The starting design is a 117-residue nanobody, modelled against a bacterial transcriptional regulator of the PadR-like family. Every structure and every effect on binding described here comes from computation, not from a lab experiment.

Target: MATKALIAASTKPMVLSILSYGENYGYNIIQEVERMSGGELQWTDAMLYPVLKRMEKEKLISSRWVKTESGRKRKYYKITDTGRAKLTEEKTQWLNVNTIFESLWGNQDRLSLTEIQIPIQ

Starting nanobody: QVQLVESGGGLVQPGGSLRLSCAASRSFDNDEWVGWYRQAPGKERESVASHTQYRPAIYADSVKGRFTISRDNAKNTVYLQMNSLKPEDTAVYYCTTPDDEKERLSWGQGTQVTVSS

The predicted pose of the binder on its target:
Amino acid sequence: MATKALIAASTKPMVLSILSYGENYGYNIIQEVERMSGGELQWTDAMLYPVLKRMEKEKLISSRWVKTESGRKRKYYKITDTGRAKLTEEKTQWLNVNTIFESLWGNQDRLSLTEIQIPIQ
Amino acid sequence: QVQLVESGGGLVQPGGSLRLSCAASRSFDNDEWVGWYRQAPGKERESVASHTQYRPAIYADSVKGRFTISRDNAKNTVYLQMNSLKPEDTAVYYCTTPDDEKERLSWGQGTQVTVSS
């Protein structure tokens, strides 16, 4: 299980990374993070929705309402150009820290750090 | 406002099986995640299984190979087939689906599953 501090630090870049693949809605983001992390990152709706609201206020993402086939409203989020620039910055910072840890820990541990990297599209 | 009603819980011996049902007051969209969560006494609520029509279901490691989530959209119903039950599966099981307007999950009232000798 990841610590609360690590979850807090990684949430924004992970949301931006997921949205760089396309528009998404909040609960699907929670499910994709759980799946990709093998259950290590179990985000809740109470944790994620305030983060999305703050990221929208910072103009890193935008949202729109969609009426679904069943007639309910769903909120989709999209990464903005500002958000893509922030993602590039965050990716560089995290990869730099990873390089330092790989140097300190040796190459045998690099698999666990490399497996969490998400490509930018 | 969706209402979710779980049923099918009960007392069962270790190794036994139960099938939980979750009836919804509306239809599910194919891309809508529907999930089963559980909460044992004194423990945090945990995800058990989740399902959408477009992707493989997601299961907690502790239930993989034993539990199967499915849905019948014509009946507005989600199922959880639970096989090879163990005492550690004892919990209240909840059906959930997203409510973006309220920025939270919608939850049913839950159904008790008790696994004991």
């Amino acid at each position: 299980m990841a610590t609360k501090a690590l979850i807090a630090a990684s949430t924004k870049p992970m949301v931006l990374s997921i949205l760089s693949y396309g528009e998404n809605y909040g609960y699907n983001i929670i499910q994709e993070v759980e799946r990709m992390s093998g259950g290590e990152l179990q985000w809740t709706d109470a944790m994620l929705y305030p983060v999305l609201k703050r990221m929208e206020k910072e103009k890193l993402i935008s949202s729109r309402w969609v009426k679904t086939e069943s007639g309910r409203k769903r909120k989709y989020y999209k990464i903005t150009d500002t958000g893509r620039a922030k993602l590039t910055e965050e990716k560089t910072q995290w990869l730099n820290v990873n390089t330092i840890f790989e140097s300190l820990w040796g190459n045998q541990d690099r698999l666990s750090l490399t497996e969490i990297q998400i490509p930018i599209q | 406002q969706v209402q979710l009603v779980e049923s099918g819980g009960g007392l069962v011996q270790p190794g036994g099986s139960l099938r939980l049902s979750c009836a919804a007051s509306r239809s599910f969209d194919n891309d809508e995640w529907v999930g089963w969560y559980r909460q044992a006494p004194g423990k945090e609520r945990e995800s058990v299984a989740s399902h959408t029509q477009y992707r493989p279901a997601i299961y907690a490691d502790s239930v993989k190979g034993r539990f199967t989530i499915s849905r019948d959209n014509a009946k507005n119903t989600v199922y959880l087939q639970m096989n090879s039950l163990k005492p550690e599966d004892t919990a209240v099981y909840y059906c959930t689906t997203p409510d973006d307007e309220k920025e939270r999950l919608s939850w049913g009232q839950g159904t008790q599953v008790t696994v004991s000798s």

Residues are numbered sequentially along each chain, not by an antibody scheme. The nanobody's CDR1 and CDR3 loops reach a basic stretch of target strand carrying R72, K73, R74 and K75. Nearby, the binder's W33 lies against a target helix bearing Y27, N28 and Q31, which CDR2 also touches. CDR3 extends to the target's helical D45 and Y49. Each trial makes one mutation in the template, meaning the best design so far.

Could E103H, in CDR3, weaken the interaction with the target? Yes, it likely weakens it a great deal. The original glutamate rests against the target's Y49. With histidine there, the model cannot place the nanobody reliably, so there are no new contacts to inspect. A rigid ring may suit this spot less than a flexible chain.

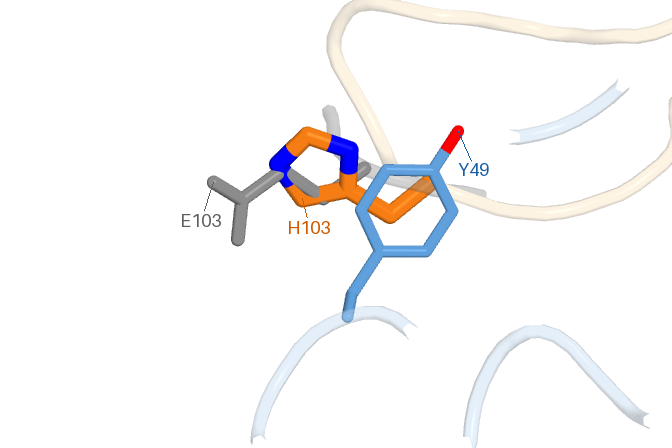
E103H beside target Y49, with the old side chain in gray, the new one in orange and target residues in blue. Each close-up shows one of several predicted models, with close polar atoms joined by dashes; the text counts only contacts that most of the models share.

Does E32I confer improved recognition of the target? No, predicted recognition gets much worse. This CDR1 glutamate lies along the target's R72 and forms a salt bridge with it, a pairing of opposite charges. Isoleucine cannot do that, which may be why the variant has no dependable binding position.

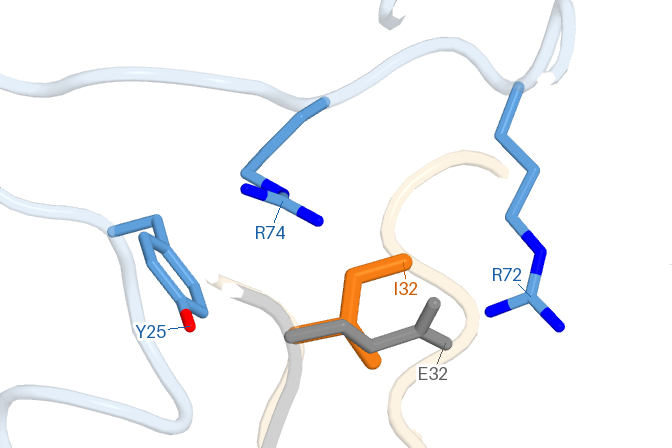
E32I with target residues Y25, R72 and R74.

What's the predicted effect of E103L on binding? Neutral. Leucine keeps the contact with the target's Y49 and adds K75. Elsewhere, the binder's D100 gains a salt bridge to target R74, while its D29 loses some contact with target T68, E69 and S70. Position 103 apparently can do without a charge if a nonaromatic carbon chain still lies against the tyrosine. The template keeps its glutamate.

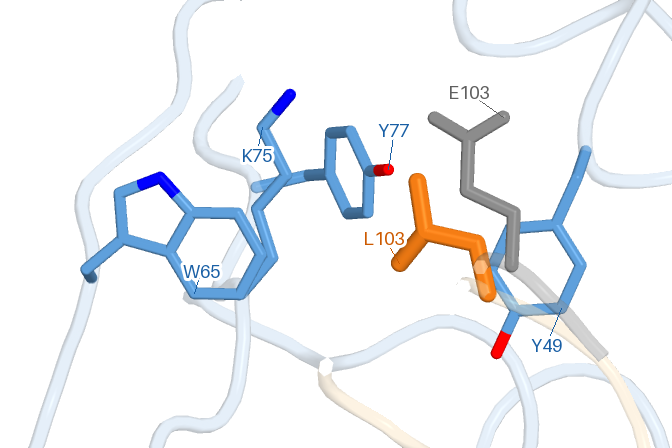
E103L with target residues Y49, W65, K75 and Y77.

Would D100S hurt how this binder sticks to the target? Yes, it's predicted to hurt badly. From CDR3, the aspartate hydrogen-bonds to the target's Y49 and the backbone of K75, and nestles against W65, R74 and K75. Serine is shorter and uncharged, probably a poor match for such basic surroundings, and the modelled complex becomes uncertain.

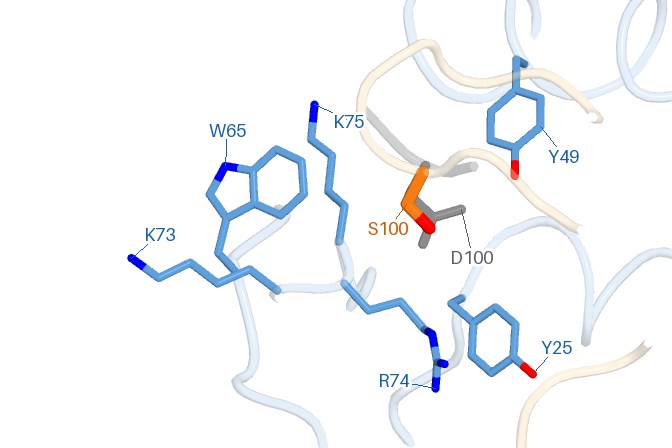
D100S among target residues Y25, Y49, W65, K73, R74 and K75.

Could E103N weaken the interaction? Yes, it likely does, though less severely than histidine. The glutamate's contact with target Y49 gives way to an arrangement too uncertain to interpret. Asparagine is short and polar, so it may lack the greasy surface that glutamate's stem and leucine can both offer the ring.

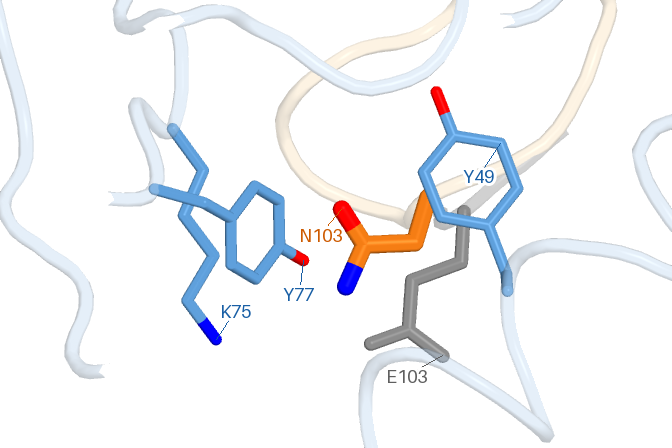
E103N near target Y49, K75 and Y77.

Does D100E improve recognition of the target? No; predicted recognition is about the same. The longer side chain gives up the hydrogen bonds to the target's Y49 and K75 and instead leans on Y25 and R74. CDR2 also picks up contacts with target E34 and R35. Set beside the serine result, this suggests that the negative charge matters more than those particular bonds. The template stays as it is.

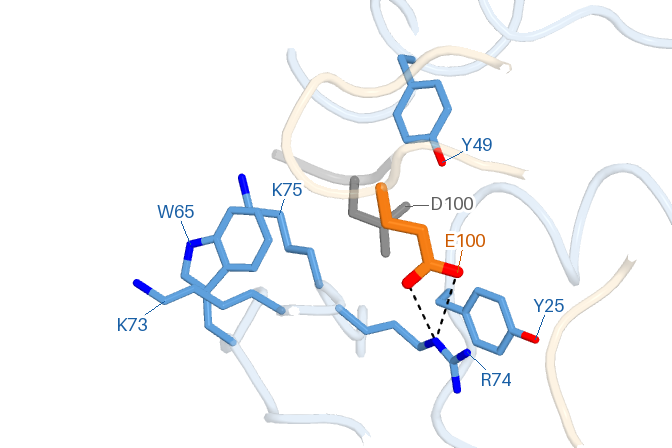
D100E among target residues Y25, Y49, W65, K73, R74 and K75.

How is D31Y expected to affect binding? Negatively, and by a wide margin. This CDR1 aspartate forms a salt bridge with the target's R74, while its backbone hydrogen-bonds to Y25. Tyrosine removes the charge and adds a bulky ring, and the model no longer settles on a placement. Either change could be responsible.

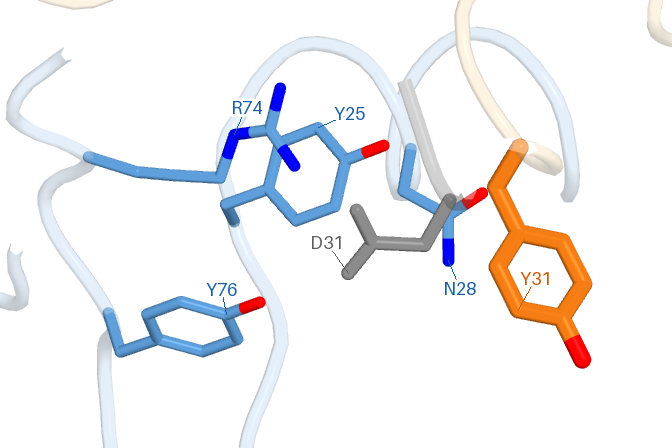
D31Y with target residues Y25, N28, R74 and Y76.

Would D31K hurt the nanobody's hold on the target? Yes, it's predicted to hurt a lot. Lysine puts a positive charge where the aspartate paired with the target's positive R74. No trustworthy complex emerges, but turning attraction into repulsion is a plausible cause.

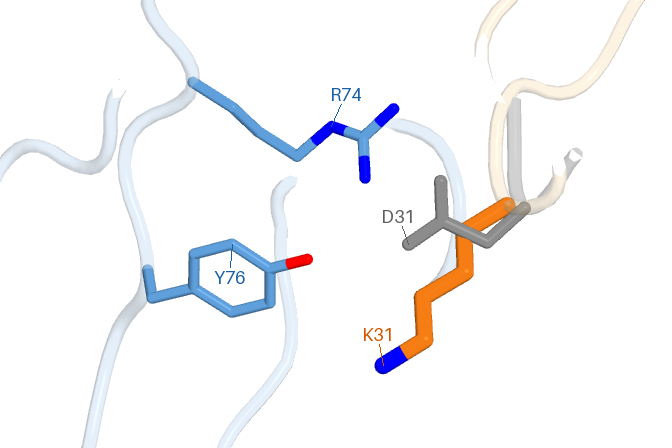
D31K laid onto the earlier design's pose, near target R74 and Y76.

Could D29R weaken the interaction? Yes, it likely weakens it sharply. This CDR1 aspartate hydrogen-bonds to the target's T68 and S70 and to the backbone of E69 and S70, and it forms salt bridges with R72 and R74. Arginine is much longer and would face those arginines with a charge like their own. That may explain why the variant's position on the target is unresolved.

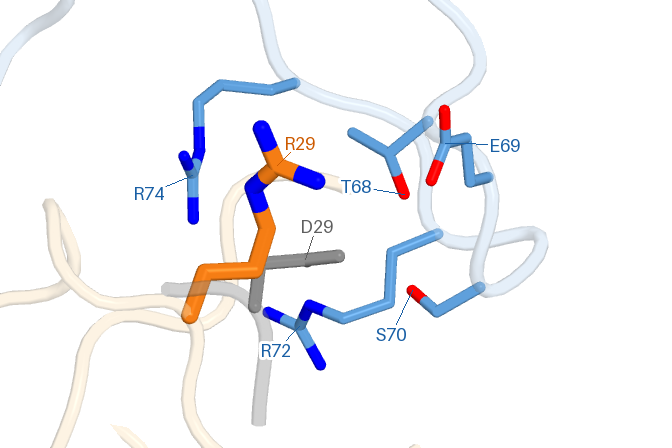
D29R with target residues T68, E69, S70, R72 and R74.

Does D31G confer better recognition? No, recognition is computed to be far worse. Glycine removes the side chain that paired with target R74, and again the placement is unreliable. Since glycine adds no bulk, crowding cannot explain all the results here. Their common thread is the missing acid, although glycine may also loosen the loop.

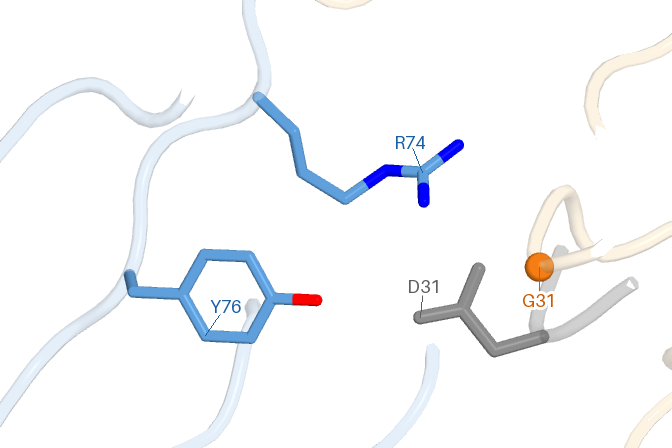
D31G near target R74 and Y76.

What's the modelled effect of A57P? Positive. Neither alanine nor proline at this CDR2 position makes lasting contact with the target. However, the backbone of the neighboring P56 gains a hydrogen bond to target R35, while the binder's W33 stops resting on target Y25. Proline restricts backbone motion, so it may steady the loop in a useful shape. A57P is carried into the template.

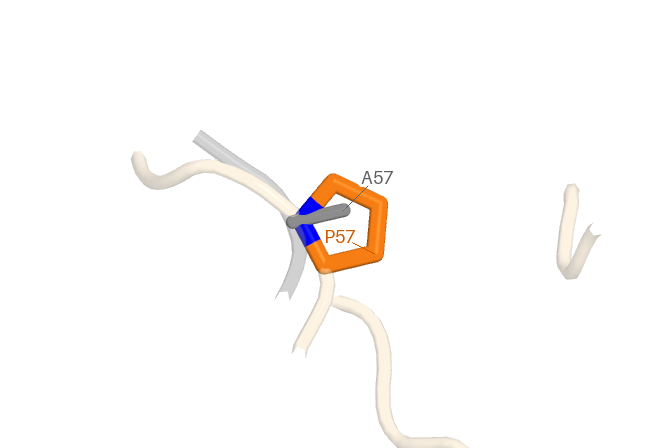
A57P, with no target residue close enough to be drawn.

Would E32F hurt how the binder sticks? Yes, it's predicted to hurt considerably. Phenylalanine replaces the glutamate that pairs with the target's R72, and the model loses track of where the nanobody sits. Aromatic rings can stack on arginine, but this one fares poorly, as isoleucine did. Both results suggest that this basic patch prefers an acid to a hydrophobic group.

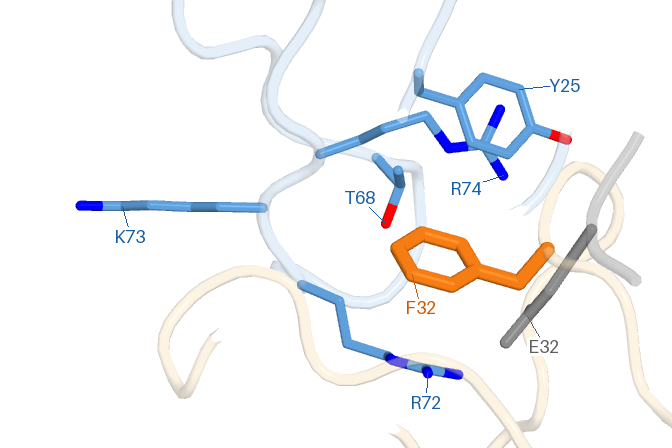
E32F with target residues Y25, T68, R72, K73 and R74.

Could W33R weaken the interaction? Unlikely; it is predicted to strengthen it. In this CDR1 position, arginine does what tryptophan did: it lies against the target's Y27, N28 and Q31, hydrogen-bonds to N28, and keeps the backbone bond to Y25. Around it, the binder's E32 shifts from target R72 to R74, and its Y37 loses a hydrogen bond to target Y27. The contacts don't clearly explain the gain, though a flexible, polar side chain may suit the amides of N28 and Q31. W33R joins A57P in the template.

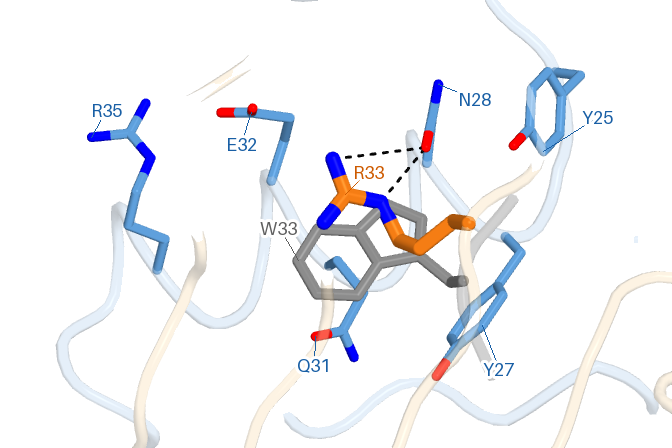
W33R with the target's Y25, Y27, N28, Q31, E32 and R35.

Does G35S improve recognition? No, predicted recognition falls steeply. The glycine, in CDR1, only grazes the target's Y27. Serine presses against that tyrosine and hydrogen-bonds to it, and the binder's Y37 and T96 gain hydrogen bonds to it too, although T96 no longer packs against it. The added bonds would not lead you to expect this result. Perhaps the tyrosine needs the room that glycine leaves.

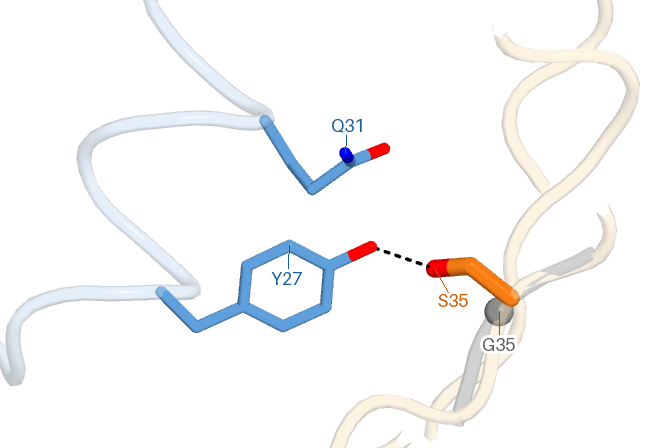
G35S beside target Y27 and Q31.

What is D31E predicted to do to binding? Little. In the current template, the aspartate bonds to the target's Y25 and Y76 and pairs with R74, but also sits near the negative E69. Glutamate keeps the hydrogen bonds and avoids E69, while the salt bridges to R74 from both this position and the binder's D29 disappear. Of the replacements tried here, only this acid is tolerated, which suggests that overall charge matters more than one exact pairing. The template retains aspartate.

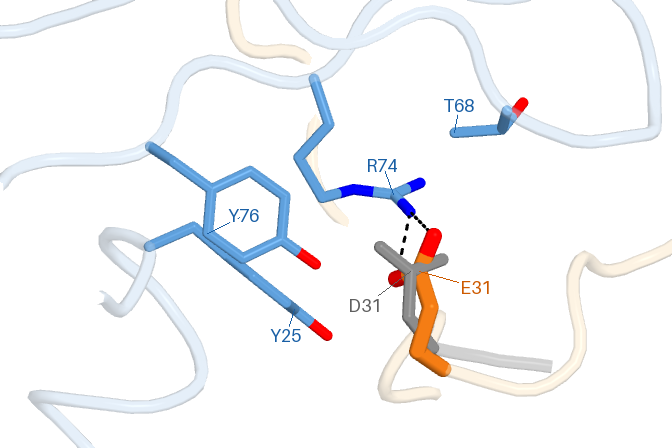
D31E with target residues Y25, T68, R74 and Y76.

Would R104K hurt the binder's hold? No, it likely has no real effect. Arginine and lysine at this CDR3 position both just brush the target's D45 and Y49, and no other contacts change. A swap that preserves charge at the edge of the interface has little to disturb, and the template is unchanged.

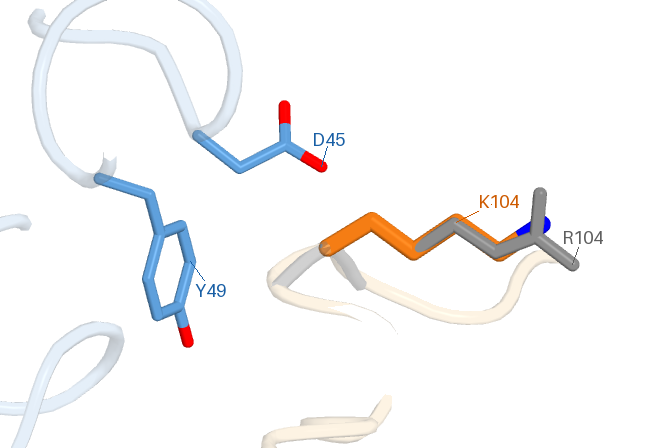
R104K near target D45 and Y49.

Could S50H weaken the interaction? Yes, it likely weakens it greatly. The CDR2 serine touches and hydrogen-bonds to the target's Q31. Histidine keeps both contacts and makes the same kinds with Y27, but the binder's R33 stops packing on target N28, and its S47 loses a hydrogen bond to Q31. The larger ring may win its own contacts at its neighbors' expense, so serine stays.

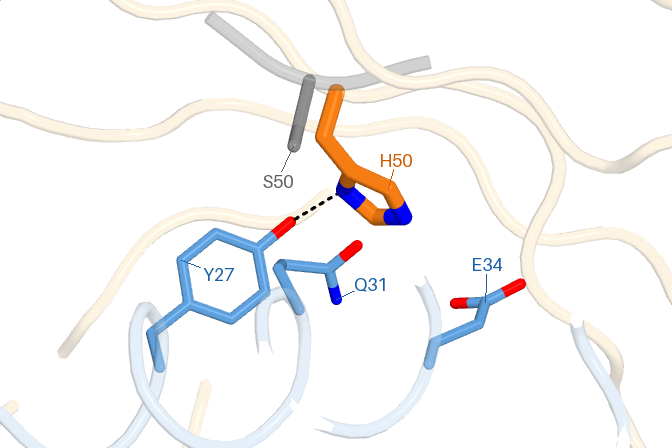
S50H with target residues Y27, Q31 and E34.

The best design overall carries A57P and W33R. It is predicted to bind far better than the starting nanobody, with moderate confidence in the modelled interface.

Final nanobody: QVQLVESGGGLVQPGGSLRLSCAASRSFDNDERVGWYRQAPGKERESVASHTQYRPPIYADSVKGRFTISRDNAKNTVYLQMNSLKPEDTAVYYCTTPDDEKERLSWGQGTQVTVSS

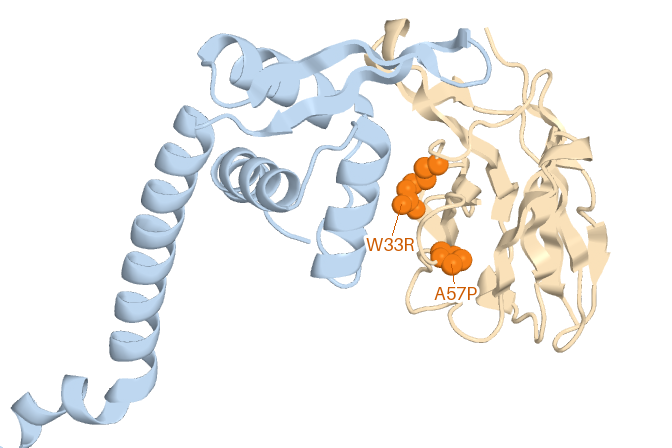
The whole final complex, with the target in pale blue, the binder in pale orange and the side chains that differ from the start as orange spheres.

So what does this target want from a binder? Above all, the predictions favor acids facing its basic stretch from R72 to K75, supplied by the binder's D29, D31, E32 and D100. Glutamate can stand in at 31 and 100, but every non-acidic replacement tried at these positions is strongly disfavored.

Against the target helix bearing Y27, N28 and Q31, the predictions favor arginine over tryptophan at binder position 33, with small residues at 35 and 50. Extra bulk at those two spots is best avoided, even when it adds hydrogen bonds. Beside target Y49, binder position 103 accepts glutamate or leucine but does worse with histidine or asparagine, while 104 takes arginine or lysine. The predictions also favor proline at binder position 57, which does not touch the target steadily and may help by shaping CDR2.